Target: the flavodoxin-like domain of sulfite reductase [NADPH] flavoprotein alpha-component from Buchnera aphidicola subsp. Acyrthosiphon pisum.

Target sequence: ITIISASQTGNAKLLSKRLYEYFNKNNKISRLIDAMDYKFKKIKDEKILILIISTQGEGEPPEEALSFYKFIMSKNAPNLNNLYYSVFGLGDTSYNLFCQAGKDFDKRFKELGGNSLLDRFDADIEYEDNYNKWSQDLL

Starting minibinder: PSQETLDNQFILSVQKGRARRQSVDLPLLRRGEGPLARALSPKDRRREIRRLERALPDHYAAVIYVANALAASEARDAAQ

Structure prediction before any mutation:
Amino acid sequence: ITIISASQTGNAKLLSKRLYEYFNKNNKISRLIDAMDYKFKKIKDEKILILIISTQGEGEPPEEALSFYKFIMSKNAPNLNNLYYSVFGLGDTSYNLFCQAGKDFDKRFKELGGNSLLDRFDADIEYEDNYNKWSQDLL
Amino acid sequence: PSQETLDNQFILSVQKGRARRQSVDLPLLRRGEGPLARALSPKDRRREIRRLERALPDHYAAVIYVANALAASEARDAAQ
Repeated sequence: ITIISASQTGNAKLLSKRLYEYFNKNNKISRLIDAMDYKFKKIKDEKILILIISTQGEGEPPEEALSFYKFIMSKNAPNLNNLYYSVFGLGDTSYNLFCQAGKDFDKRFKELGGNSLLDRFDADIEYEDNYNKWSQDLL
Repeated sequence: PSQETLDNQFILSVQKGRARRQSVDLPLLRRGEGPLARALSPKDRRREIRRLERALPDHYAAVIYVANALAASEARDAAQ
């Protein structure tokens, strides 16, 4: 199980670390990776991918996920027929493009043939209730 | 069990939970019935209904597909 975090403010990193620890307590083997360090060209070799990502004010992904985002949106992105994925999006409802980075990844994984493991959640700045529900549904 | 079988077991468990929520919880929420509907505000109930309605429309097919993959990986494990 690969857990990828992408945030500018650290909230996605905090929640991804919490999920990593939650899986460990429940005997699920996982790895936690910052999007900046993720070798996204090998994404076709992933079986279970969980992405926790924030959205910037203009709907962009965080800077640390920009290369990953551009690759996955490009025509060079591989077929993902064997991938099971889930996205947890962080945003702010005061912006027009609420959770847009998470929505973009979720849609693109589906377009590439990926299999939805669990439906995407779109969380506001008060994310705790949404995160708790989403993480509980992953067990 | 192989890692493939462990992964399929995990995927199947998550997918079965999703199917149950869509087939059992969603109808009850729409009718305003059951413990979940009674625990949620009207705003939160509508939000949960919308979330579950966005879920994978072929959720039973998804469960069947993974159940078949699990059976195949278990058979490969037994053949070693």

All structures here are predicted, and every binding outcome is computed from them rather than measured.

## Mutant 1

The binder changes Gln15 to Leu, Lys43 to Arg and Pro57 to Arg. The predicted verdict: slightly stabilizing for binding, compared with the starting design. Gln15, in helix 1, hydrogen bonds to the backbone of target Ser116 and Leu117, whereas Leu15 rests against Leu117. Binder Val14 also gains contact with target Leu118, and binder Arg18 a hydrogen bond to the target's Leu117 backbone.

Added nonpolar contact may explain the gain, since positions 43 and 57 in helix 3 stay off the interface, but no mutation is isolated. This mutant becomes the reference, the design on which further mutations are made.

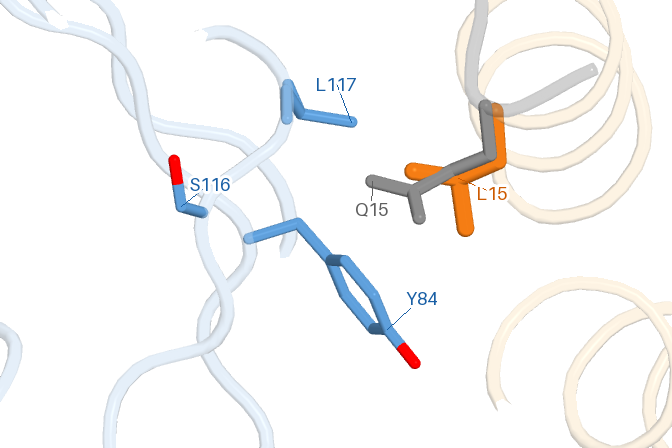
Binder Gln15 to Leu, with the old side chain gray, the new one orange, and target Tyr84, Ser116 and Leu117 blue. Dashes in these pictures mark polar contacts in a single prediction; the discussion ignores those that don't recur across predictions.

## Mutant 2

Versus the reference, the mutant with Phe10 to Leu, Ile11 to Met and Leu15 to Lys is predicted to bind far more weakly. In the reference, binder Phe10 lies against target Ile1, Phe23, Lys28 and Ile48, and binder Ile11 against target Lys47, Ile48, Tyr84 and Leu117. The mutant cannot be placed reliably. Losing a ring, adding flexibility and introducing charge may together spoil this largely hydrophobic fit. The reference stays.

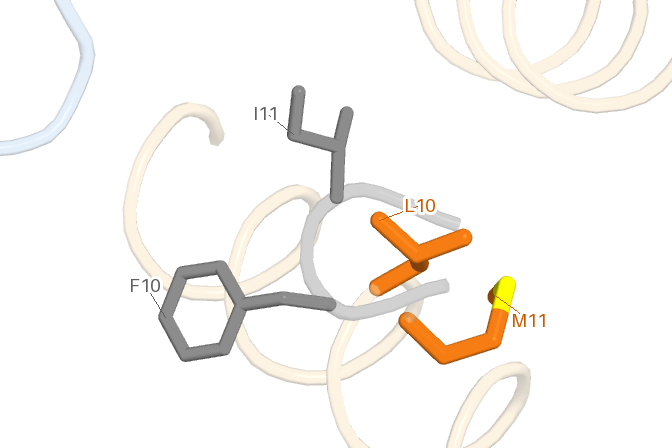
Binder Phe10 to Leu and Ile11 to Met, with the old binder overlaid on the new pose and no target residue near enough to draw.

## Mutant 3

With Pro27 to Ala and Asp58 to Gly, binding is expected to increase relative to the reference. Neither binder position has a lasting target contact before or after, so contacts do not explain the gain. Removing a proline might ease strain in helix 1. This mutant becomes the reference.

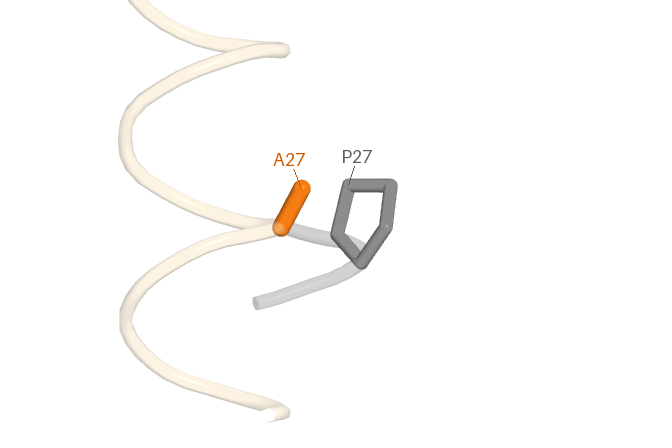
Binder Pro27 to Ala, with no target residue near enough to draw.

## Mutant 4

The mutations are Ile11 to Trp, Val14 to Met and Leu15 to Trp. The computed verdict: strongly destabilizing for binding. The original side chains all meet target Leu117, and binder Val14 also reaches target Leu118 and Leu138. No dependable binding mode emerges, perhaps because the bulkier replacements hold the helix away from these leucines. The mutations are dropped.

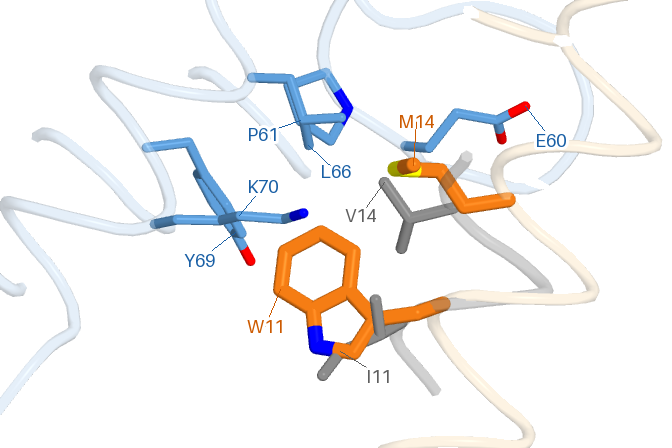
Binder Ile11 to Trp and Val14 to Met, with the old binder overlaid on the new pose beside target Glu60, Pro61, Leu66, Tyr69 and Lys70.

## Mutant 5

The mutant with Asn8 to Gln and Val14 to Phe is modelled as a much weaker binder than the reference. Binder Asn8 only grazes target Lys47, while binder Val14 sits among the target's leucines. Crowding by the new ring is therefore the likelier cause, although the mutant's placement is uncertain. Neither mutation is kept.

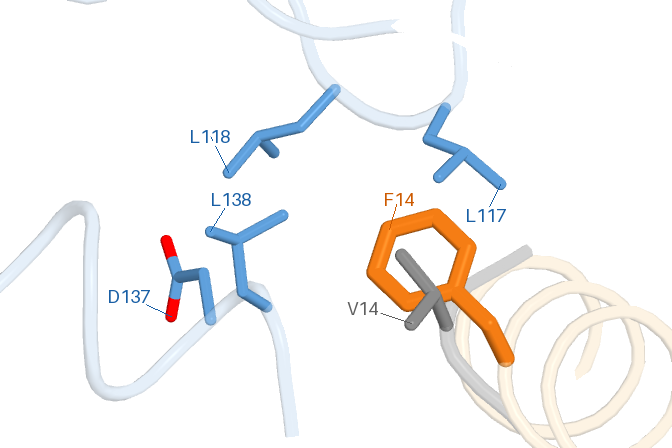
Binder Val14 to Phe, with target Leu117, Leu118, Asp137 and Leu138.

## Mutant 6

After Phe10 to Ile and Arg21 to His, binding is expected to decrease. Binder Ile10 still meets target Ile1, Lys28 and Ile48 but no longer reaches Phe23. Binder Arg21 forms a salt bridge with target Asp137, which the shorter, mostly neutral histidine merely brushes. Either loss could matter.

Elsewhere, binder Arg18 trades its packing against target Leu117 for a salt bridge with Asp119, and binder Val66 loses target Tyr84. The reference stays.

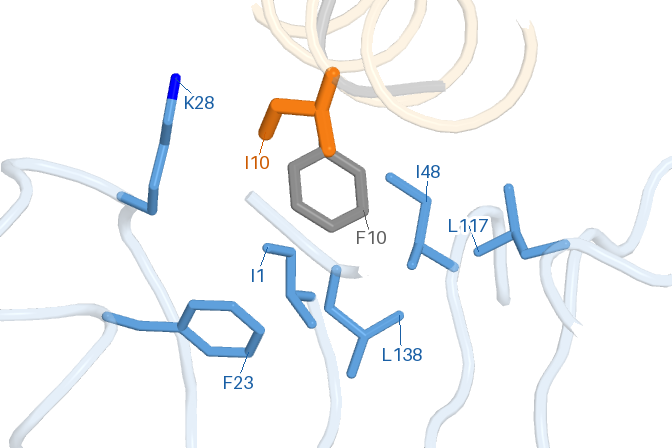
Binder Phe10 to Ile, with target Ile1, Phe23, Lys28, Ile48, Leu117 and Leu138.

## Mutant 7

This mutant combines Phe10 to Ile, Val14 to Phe and Tyr65 to Phe. The predicted effect is severely destabilizing for binding, with no trustworthy pose. Binder Tyr65, in helix 3, only skims target Tyr84. Since Ile10 still allows docking in mutant 6, and mutant 5 shares Phe14, suspicion falls on bulk at position 14. Nothing carries forward.

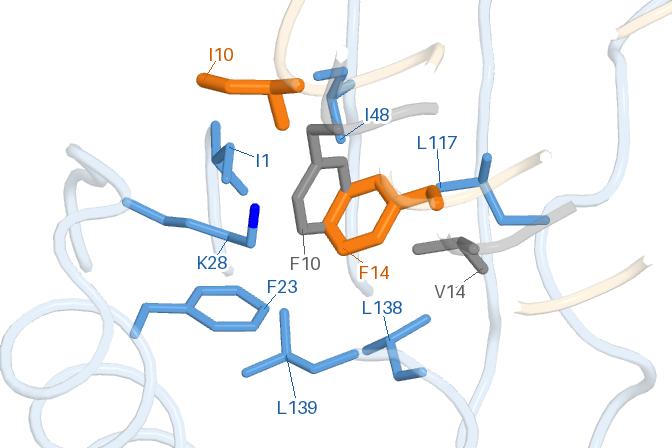
Binder Val14 to Phe and Phe10 to Ile, with target residues including Phe23, Ile48, Leu117 and Leu138.

## Mutant 8

Against the reference, Asn8 to Gln, Ser13 to Ile and Arg18 to Tyr give a far weaker predicted binder. Binder Asn8 and Ser13 have only marginal contact with target Lys47 and Leu139, respectively. Binder Arg18, however, hydrogen bonds to the backbone of target Ser116 and Leu117 and lies along Leu117 and Leu118. Tyrosine probably cannot reproduce those bonds, though the mutant's pose is too uncertain to tell. The reference stays.

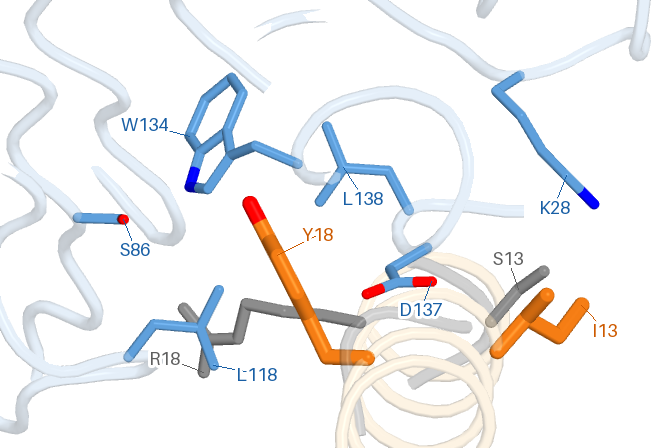
Binder Arg18 to Tyr and Ser13 to Ile, with the old binder overlaid on the new pose near target residues including Leu118, Trp134 and Asp137.

## Mutant 9

The mutations are Asn8 to Ala, Ile11 to Tyr and Arg21 to His. The computed verdict: strongly destabilizing for binding, with no reliable placement. His21 presumably gives up the salt bridge to target Asp137, yet mutant 6 docks without it. That suggests tyrosine fits poorly where binder Ile11 meets target Ile48 and Tyr84. The mutant is set aside.

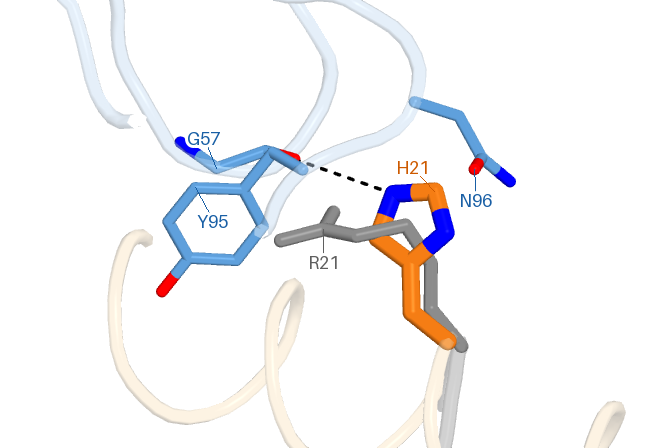
Binder Arg21 to His, with the old binder overlaid on the new pose beside target Gly57, Tyr95 and Asn96.

## Mutant 10

With Asn8 to Asp, Phe10 to Trp and Val14 to Ala, binding is expected to fall sharply. No convincing complex forms in the model. The larger ring may crowd target Phe23 and Ile48 while alanine covers less of the target's leucines, but these effects cannot be separated from the new charge. The reference stays.

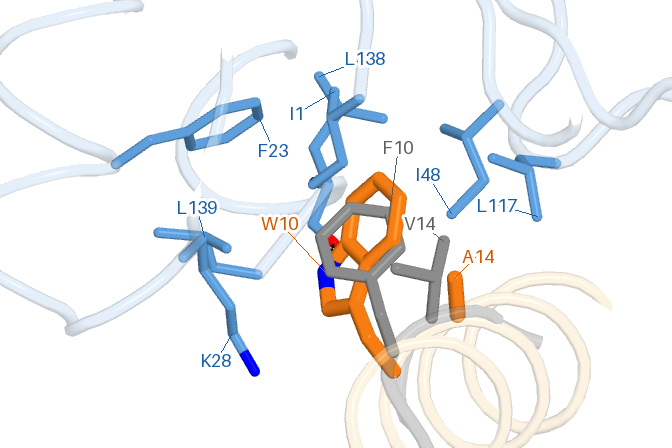
Binder Phe10 to Trp and Val14 to Ala, with target residues including Phe23, Ile48, Leu117 and Leu138.

## Mutant 11

The mutant with Asp7 to Tyr and Ile11 to Phe is predicted to be much the weaker binder. Binder Asp7 and Ile11, a helical turn apart, both lean on target Lys47 and Ile48. Aromatic rings may be too large to share that space, and the mutant finds no settled position. Both mutations are dropped.

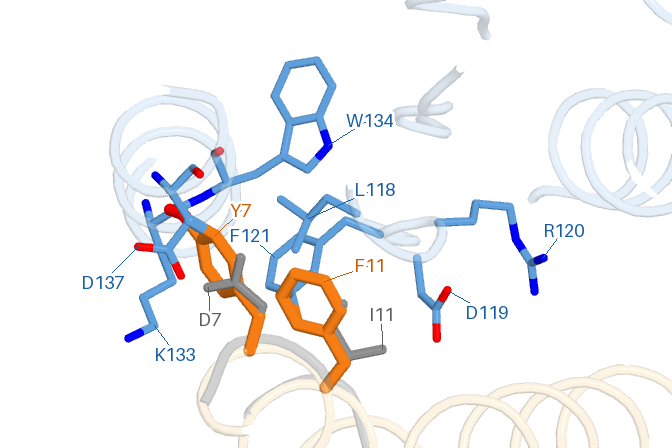
Binder Asp7 to Tyr and Ile11 to Phe, with the old binder overlaid on the new pose near target residues including Asp119, Phe121 and Trp134.

## Mutant 12

After Val14 to Ala, Gly58 to Glu and Glu74 to Ile, binding is expected to stay about level. Binder Ala14 keeps only faint contact with target Leu117 and Leu138, and binder positions 58 and 74 remain off the interface. Binder Arg18 loses its hold on target Leu117 but pairs with Asp119, while binder Phe10 gains target Leu139. These gains may offset the losses. A smaller residue at 14 appears tolerable here, but the reference is unchanged.

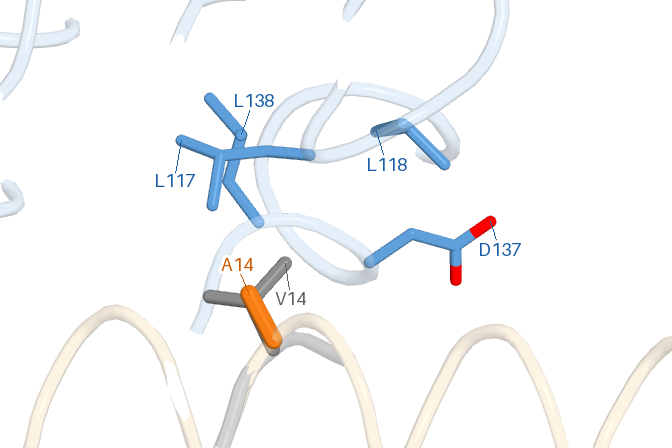
Binder Val14 to Ala, with target Leu117, Leu118, Asp137 and Leu138.

## Mutant 13

The mutations are Ala19 to Val, Val24 to Gly and Arg57 to Pro, which restores the starting residue there. The predicted verdict: stabilizing for binding. None of these positions holds a persistent target contact before or after. However, target Asp119 gains a hydrogen bond from binder Gln22 and a salt bridge from binder Arg51, so the benefit may come indirectly from a shift in the helices. This mutant becomes the reference.

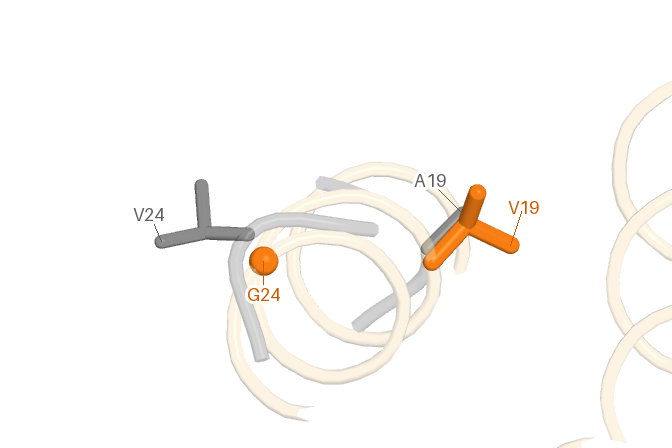
Binder Ala19 to Val and Val24 to Gly, with no target residue near enough to draw.

## Mutant 14

Versus the reference, Asp7 to Phe, Val14 to Asp and Arg18 to Phe give a far weaker modelled binder, with no well-defined pose. In the reference arrangement, binder Asp14 would bury a charge among target leucines, and Phe18 could not replace arginine's hydrogen bonds to the target backbone. Binder Phe7 might also crowd target Lys47 and Ile48. Nothing is kept.

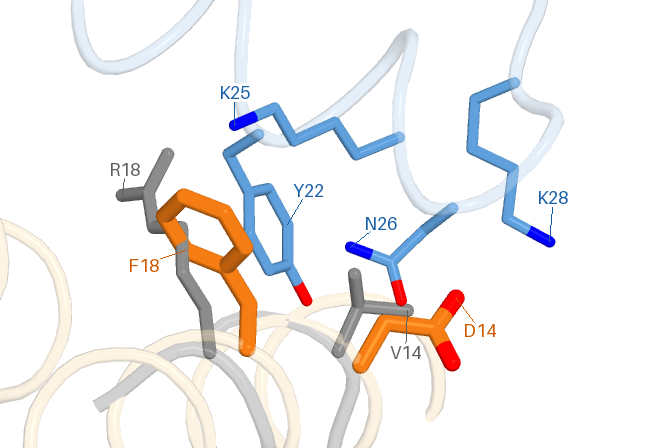
Binder Val14 to Asp and Arg18 to Phe, with the old binder overlaid on the new pose beside target Tyr22, Lys25, Asn26 and Lys28.

## Mutant 15

With Arg21 to Asn and Gln22 to Asn, binding is expected to decrease. Binder Asn21 loses the salt bridge to target Asp137, only brushing it and Lys133, and binder Asn22 loses the hydrogen bond to target Asp119. The short, neutral asparagines seem unable to engage these carboxylates. Binder Arg18 gains contact with target Leu118, apparently too little to compensate. The reference stays.

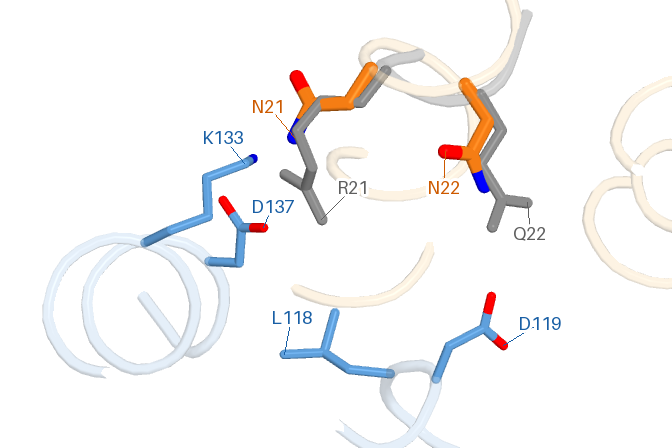
Binder Arg21 to Asn and Gln22 to Asn, with target Leu118, Asp119, Lys133 and Asp137.

## Mutant 16

The mutations are Asp7 to Trp and Arg18 to Phe. The computed verdict: severely destabilizing for binding, with no credible placement. Tryptophan adds bulk where binder Asp7 meets target Lys47 and Ile48, and phenylalanine has no side-chain donors for the target's Ser116 and Leu117 backbone. Either could be responsible, and neither is kept.

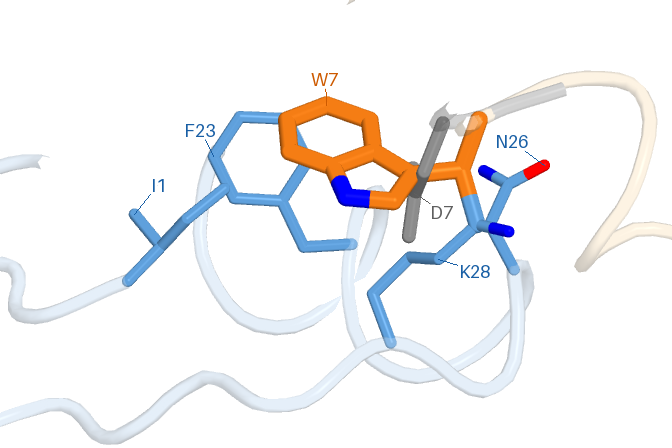
Binder Asp7 to Trp, with the old binder overlaid on the new pose beside target Ile1, Phe23, Asn26 and Lys28.

## Final design and target preferences

The best design overall is mutant 13: PSQETLDNQFILSVLKGRVRRQSGDLALLRRGEGPLARALSPRDRRREIRRLERALPGHYAAVIYVANALAASEARDAAQ

It carries Gln15 to Leu, Ala19 to Val, Val24 to Gly, Pro27 to Ala, Lys43 to Arg and Asp58 to Gly. Its interface is modelled with confidence, and its predicted binding is far better than the starting design's.

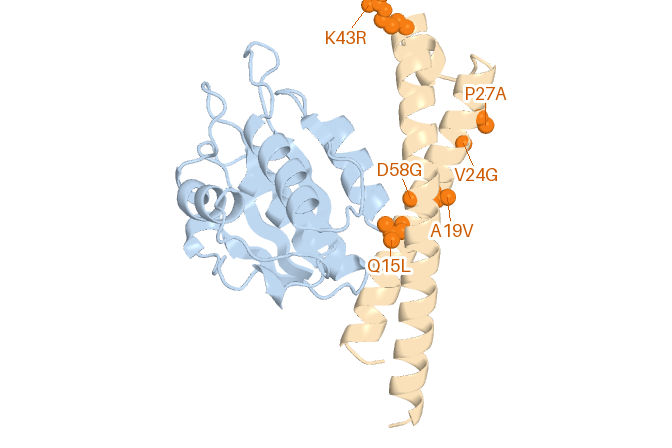
The final complex, with the target pale blue, the binder pale orange and side chains that differ from the start as orange spheres.

The predictions favor a closely fitted nonpolar face on binder helix 1: phenylalanine at 10 against target Phe23 and Ile48, isoleucine at 11 beside target Tyr84, and valine at 14 and leucine at 15 on target Leu117. Alanine at 14 is tolerated in one setting.

They also favor long polar side chains next to that face: binder Arg18 for the target's Ser116 and Leu117 backbone, Arg21 for target Asp137, and Gln22 and Arg51 for target Asp119. The compact binder residues Asp7 and Val66 complete the interface, and mutations outside it can help indirectly.

Because the mutations come in groups, individual preferences are inferred. With that limit, the predictions argue against aromatic residues at 7, 11, 14 or 18, replacing Phe10, adding charge to the nonpolar face, and shortening the side chains at 21 and 22.